Side-chain swaps in a minibinder against bacterial shikimate kinase

This site on bacterial shikimate kinase posed a problem of mixed chemistry. Its largely helical surface set small alanines and larger nonpolar side chains among arginines and glutamates, so a binder had to cover greasy patches while accommodating the charges beside them.

Target sequence: MRGAGRARRLAEACASMRPGFISAPDSTRNREPMLESDEQPSPPAATDATDTPPIVLVGLMGAGKSAVGRRLARVLGRPFRDADDAIVEAAGMSIPEIFERYGEPAFRELERRVVAALLEERGTVIALGGGAFIDPQTRALVRSRAISIWIEADLEILVERTARKPGSRPLLARGEPRDVLRRLMEARYPIYAEADFRVKTGNGPVDEVVAQILRILEERRSAR

Starting binder, 64 residues in three helices: MSKELSKKLFKLFQRIAKVIGDYSLSFKLDKEIRKKVLAQKTLKERIEFIDRVMEALDKIEKED

Predicted starting complex, target first:
């Protein structure tokens, strides 16, 4: 309630802030119409029973969440969102720059906000950064609003895959990559296990992991 | 984007998150406000717009 009122007041204040002196409101629905104006008769199925919850992929860096998520989304005919990409867009800078200039706590606060917004997009496939599910608030939202799937990889796979983009993951810069990854596994795998489902990725193609996920989703649908 | 502008935008968005509280609403506002800031012609105008938004946030916070 209070946040919605404050958001409305801020939006109204910003709408009155003009760069110059031309104030004539444009009654044309420029550009907005293609989004959600107007339309229509109300969409069919405003019922919650017909909504498809987001599918959220969790796991360490190097587990293949974006590759699997992008392919899964294509097979399902659903949009794909990468939370780290959304963070970069929102911040206007890279994740290493956020860590360097503002520190990890500021990154995690932005991450919480980005993920909360992504979870409101119905029917999406979302790949989370490796630390997002660790945050208790984010984890609670994911568990209440989405189907979560942990993509589990062995240490050697993680080491190999993260070596392909050196410097892109600030937590790996804190020590030798294998040791950092091992400690992250020890700390985080028990938390990733709180996801609704788990699939293991190995040296095989991405499509094998996607096929496992599709079987899980079909079994879930049949049990309902 | 200049370093000065990026820094001011990041601080503004942290402030919006604090005042609005709701993560999803604040993030949607971040996106809308970024568009308005970048629509200004000059760096000086972009910074002035940010400062005015900061003032509006202060007033909203005080009134509740």

All structures and outcomes were computed rather than measured, with each change in binding reflecting how a predictive model rated the interface. Each design was made from the parent, meaning the best binder so far, and its swaps were dropped unless it became the new parent.

1. Y23→P replaced a tyrosine in binder helix 2 that lay against target R112, R113 and A116 and hydrogen-bonded to Q137. Applied to the parent, the swap was predicted to disfavor binding. The variant could not be placed reliably, suggesting that this parent depended on the tyrosine's contacts.

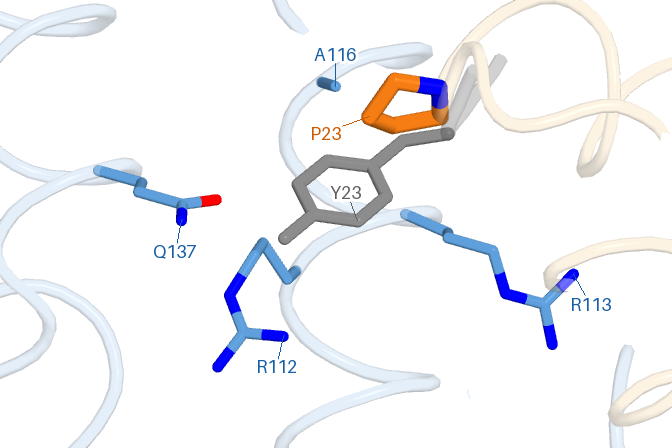
Y23→P, with the old side chain gray, the new one orange, and target R112, R113, A116 and Q137 blue. Only one of the repeated predictions is pictured each time, with dashes for its possible hydrogen bonds; the text goes by what most predictions agree on, which may be fewer bonds.

2. I16→A shortened an isoleucine in binder helix 1 that touched target L10. When introduced into this binder, it impaired predicted binding. No dependable complex emerged, perhaps because alanine was too short to reach the leucine.

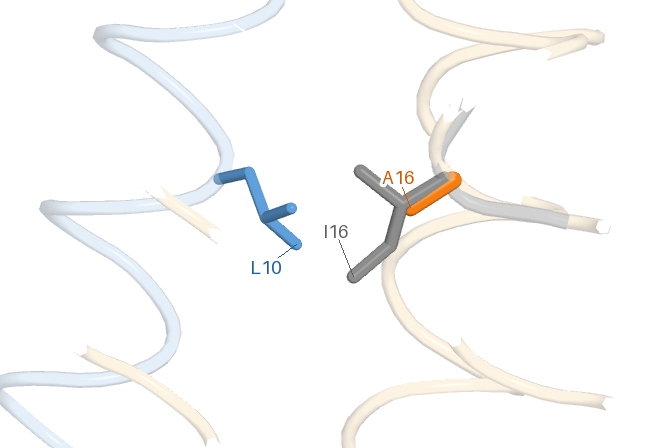
I16→A near target L10, overlaid on the parent's pose.

3. V19→Y changed a helix 1 valine whose backbone hydrogen-bonded to target R6. I'd call it a predicted loser for binding. Its placement was uncertain. Tyrosine could offer the same backbone bond, so the ring's bulk may have been the trouble.

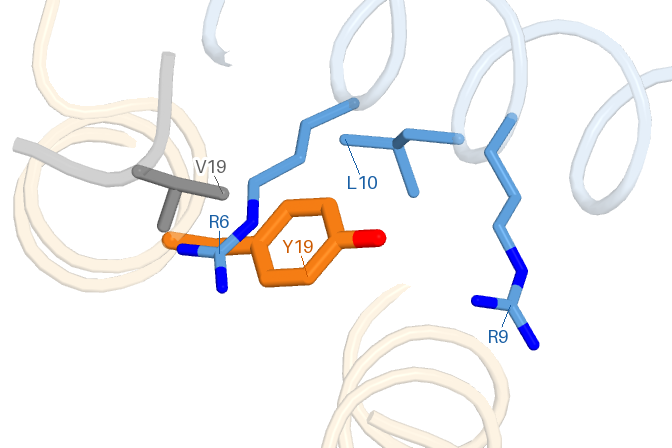
V19→Y beside target R6, R9 and L10.

4. I60→D put a charge in binder helix 3, where isoleucine had rested against target R6, R9 and L10. Predicted binding went down sharply, and the contacts could not be defined. Despite the nearby arginines, this position probably needed nonpolar contact with their stems and the leucine.

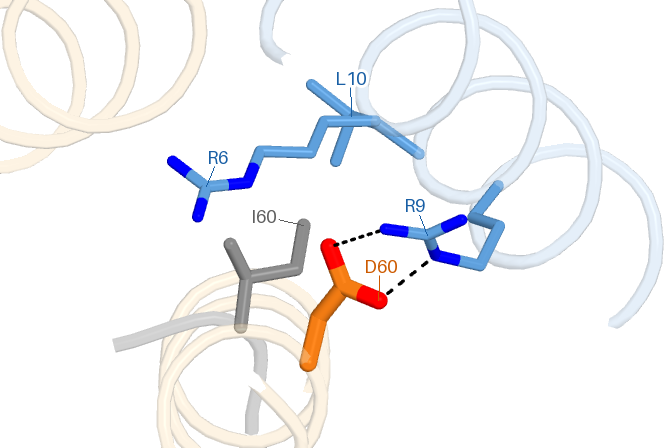
I60→D beside target R6, R9 and L10.

5. F13→G removed a helix 1 phenylalanine that only grazed target A90 and R113. Relative to the parent, the swap was predicted to be highly beneficial for binding, and this design became the parent. Glycine just brushed target R113, and binder I16 lost its contact with target L10. These contacts did not explain the gain, though removing a bulky ring may have let the binder settle better.

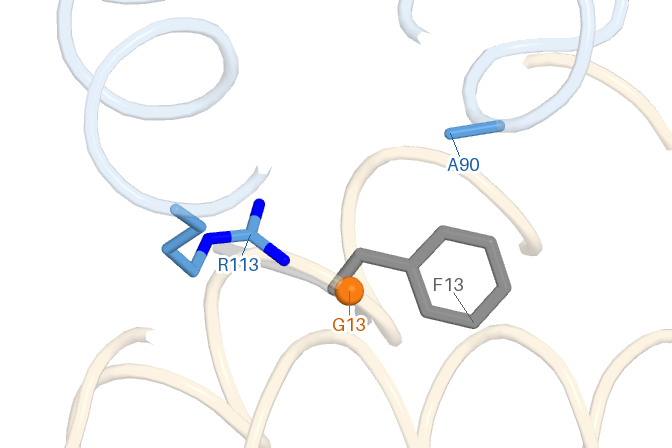
F13→G near target A90 and R113.

6. S6→E + K28→Y changed a helix 1 serine at the fringe of target M93, R101 and Y102, and a helix 2 lysine salt-bridged to target E120. Here the pair greatly lowered predicted binding, leaving no trustworthy arrangement. Losing the salt bridge was a plausible cause, but neither swap was tested alone.

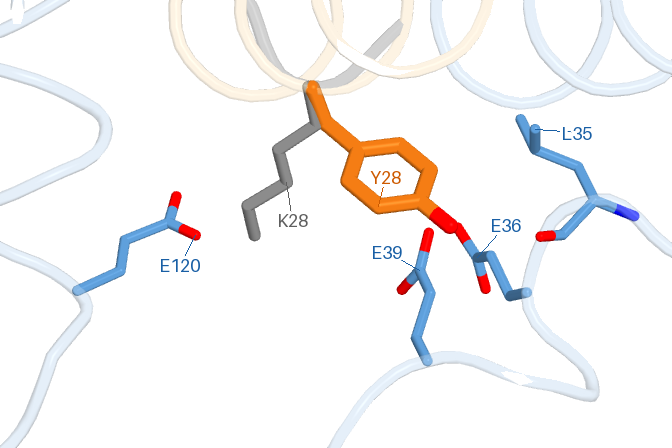
K28→Y with target L35, E36, E39 and E120, overlaid on the parent's pose.

7. Y23→P returned in the parent carrying G13, where the tyrosine contacted target R112, R113, A116 and Q137, still hydrogen-bonding to the last. Applied to this parent, it was predicted to favor binding and was carried forward. Proline kept contact with target R113 and A116, while binder F10 lost target A91. Proline often suits the start of a helix, and that advantage may have emerged only once F13 was gone. The contrast with design 1 showed that a swap's value depended on its background.

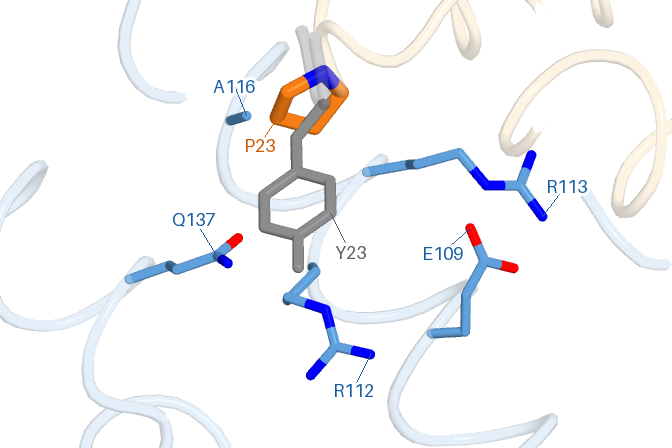
Y23→P among target E109, R112, R113, A116 and Q137.

8. S6→P + L29→S altered the serine bordering target M93, R101 and Y102, and a helix 2 leucine covering target A7. When introduced together, they severely impaired modelled binding, and the binder had no clear placement. Proline may have distorted helix 1, serine may have uncovered a nonpolar patch, or both.

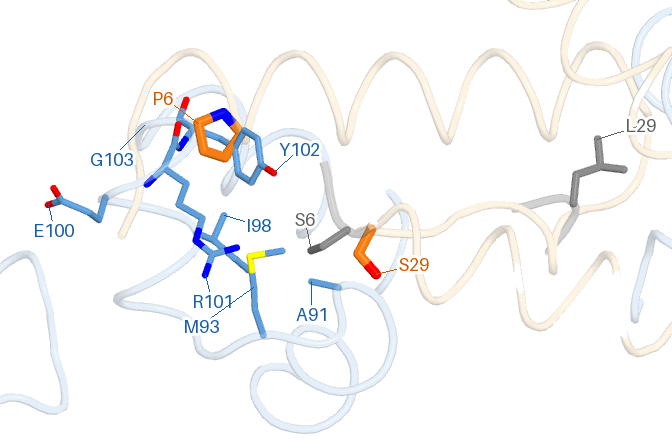
S6→P + L29→S overlaid on the parent's pose, with target residues including M93, I98, R101 and Y102.

9. A17→Y enlarged a helix 1 alanine that sat against target R113. I'd call this a heavy loser for predicted binding. Tyrosine met target A106 and the binder shifted. Binder F27 gained target A91 and L110, but F10 lost target I98 and Y102, P23 lost target A116, and R34 approached the like-charged target R101. The ring apparently could not fit where alanine had.

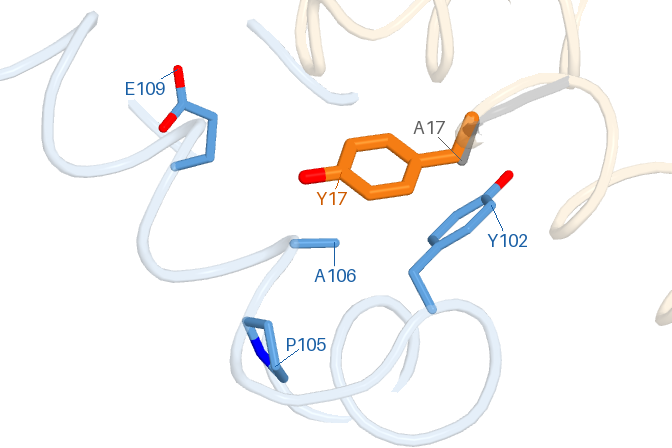
A17→Y with target Y102, P105, A106 and E109, the old binder overlaid on the new pose.

10. F27→V shrank a helix 2 ring that spanned target A90, R113, V114 and A117. Computed binding went down. Valine kept all but A90, and binder D30 lost its salt bridge to target R113. Binder F10 gained target A91 and M93, and S24 traded target A116 for A117, but these adjustments seemingly could not replace the ring's reach.

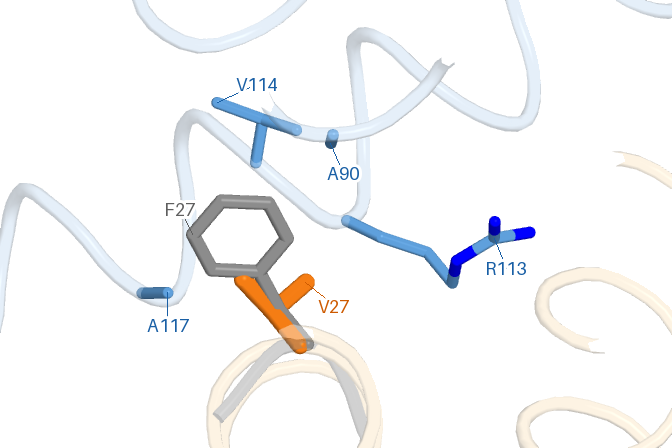
F27→V against target A90, R113, V114 and A117.

11. S24→Q + R34→Y changed two helix 2 residues: serine touched target A116 and hydrogen-bonded to E120, while arginine hydrogen-bonded to the backbone of target A90. Relative to the parent, the pair was expected to be very detrimental to binding. No reliable complex was found. Either swap could have broken a hydrogen bond that depended on side-chain length.

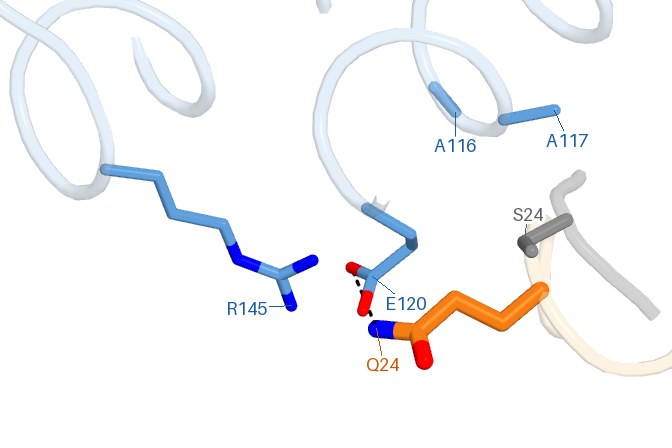
S24→Q near target A116, A117, E120 and R145.

12. F10→I replaced a helix 1 ring nestled among target I98, Y102 and A106. Here the swap steeply lowered predicted binding, and the interface was left unresolved. Nonpolar character alone seemed insufficient, since branched isoleucine lacked phenylalanine's length and flat face.

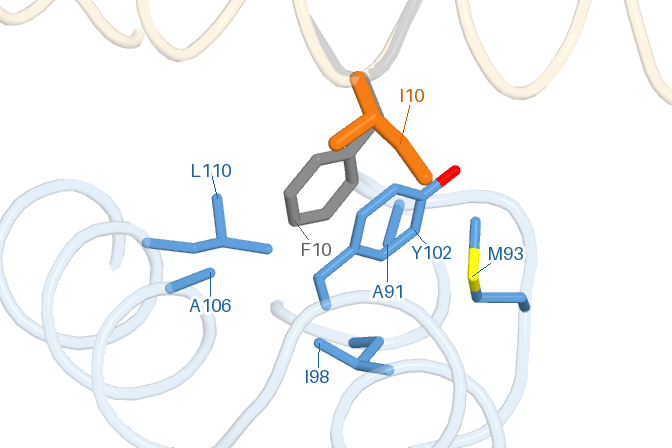
F10→I overlaid on the parent's pose, with target A91, M93, I98, Y102, A106 and L110.

13. F27→P + L29→V changed the ring lying across target A90, R113, V114 and A117, and the leucine over target A7. Applied to the parent, the pair strongly disfavored modelled binding, with no credible docking. Both side chains shrank, and proline probably disturbed helix 2, although the effects could not be separated.

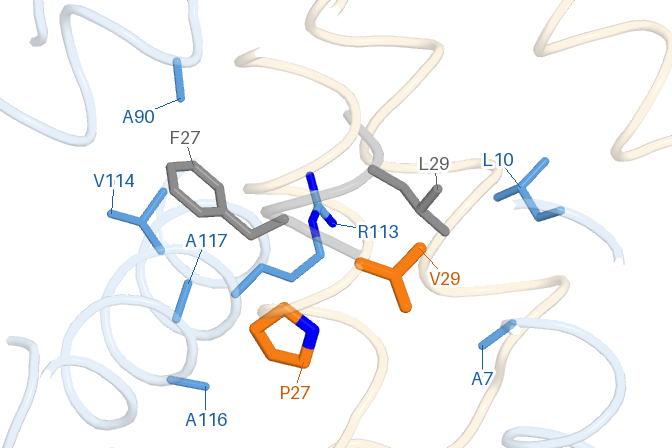
F27→P + L29→V with target residues including A7, A90, R113, V114 and A117.

14. I33→W enlarged a helix 2 isoleucine touching target L10, C14 and M34. When introduced into this binder, it greatly impaired predicted binding. Tryptophan met target L10, A11 and C14. Binder F10 and L25 gained target A91 and G3 respectively, while V53 lost target M17. The large ring may have wedged helix 3 away from the target.

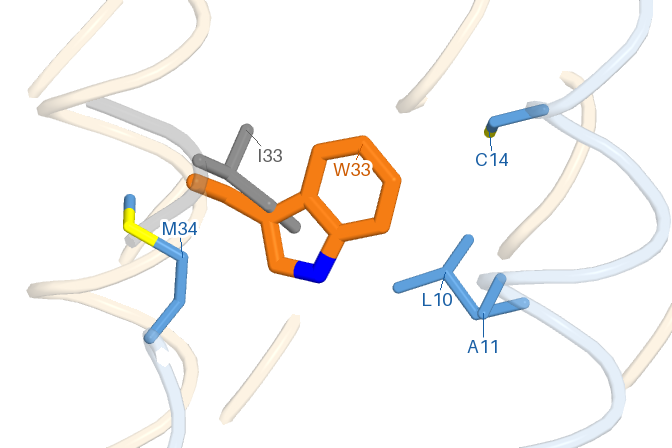
I33→W beside target L10, A11, C14 and M34.

15. D22→L + K36→M replaced a loop aspartate with no lasting target contact and a helix 2 lysine that touched target M34. I'd call the pair a predicted winner for binding, and it joined the parent. Leucine reached target G3 and methionine met target C14. Binder F10 regained target A91, S24 added target A117, and P23 lost target A116. Trading charges for nonpolar contact probably helped, but neither swap could be credited alone.

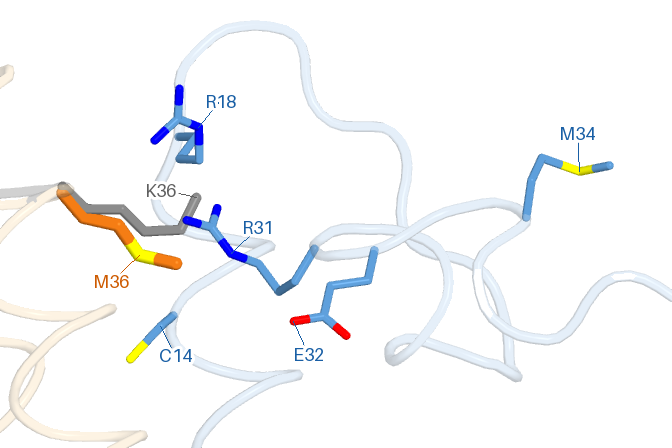
K36→M near target C14, R18, R31, E32 and M34.

16. R52→L replaced a helix 3 arginine that leaned on target M17. Expected binding fell a long way, and the variant's position was uncertain. The old contact did not explain this, since leucine would ordinarily suit methionine. Arginine's length or charge may have mattered.

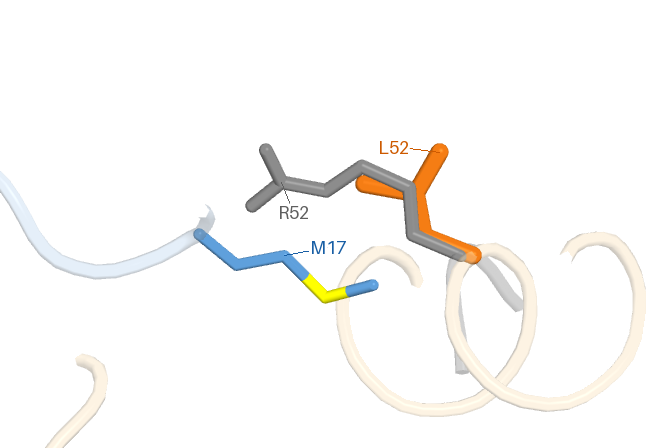
R52→L near target M17, overlaid on the parent's pose.

17. L22→I + I60→P changed the loop leucine on target G3 and the helix 3 isoleucine against target R6, R9 and L10. Relative to the parent, the pair was predicted to be highly detrimental to binding. No firm contacts could be assigned. Proline may have disrupted helix 3 and its nonpolar contact, though the loop swap could also have contributed.

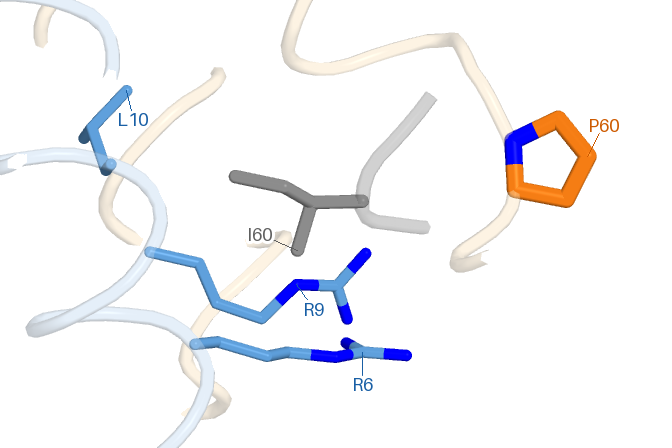
I60→P beside target R6, R9 and L10.

The best overall was design 15, which carried F13→G + D22→L + Y23→P + K36→M. It had a confidently modelled interface and far better predicted binding than the start.

Final sequence: MSKELSKKLFKLGQRIAKVIGLPSLSFKLDKEIRKMVLAQKTLKERIEFIDRVMEALDKIEKED

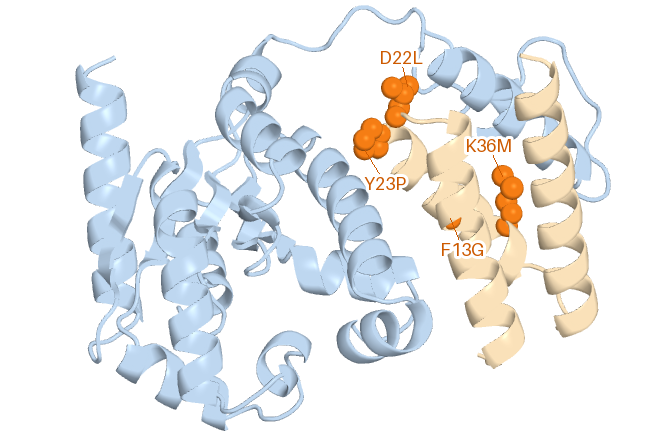
The final complex, with the target pale blue, the binder pale orange, and side chains that differed from the start as orange spheres.

Against this target, the predictions favored aromatic rings at binder F10, facing target I98 and Y102, and at F27, spanning target A90 and V114. They favored little bulk at binder positions 13 and 17 near target R113, and proline at 23 only once G13 was present. Along the target's N-terminal helix, they preferred medium-sized nonpolar side chains: binder I33, I60 and, as a pair, L22 and M36.

The favored interface also kept binder R52 against target M17, along with polar links never tested singly: binder S24 and K28 to target E120, D30 to target R113, R34 to the target A90 backbone, and E63 and D64 to the target's N-terminal arginines. The predictions argued against large rings at binder positions 13, 17, 19 and 33, smaller side chains at 10 and 27, aspartate at 60 and, less certainly, prolines within helices.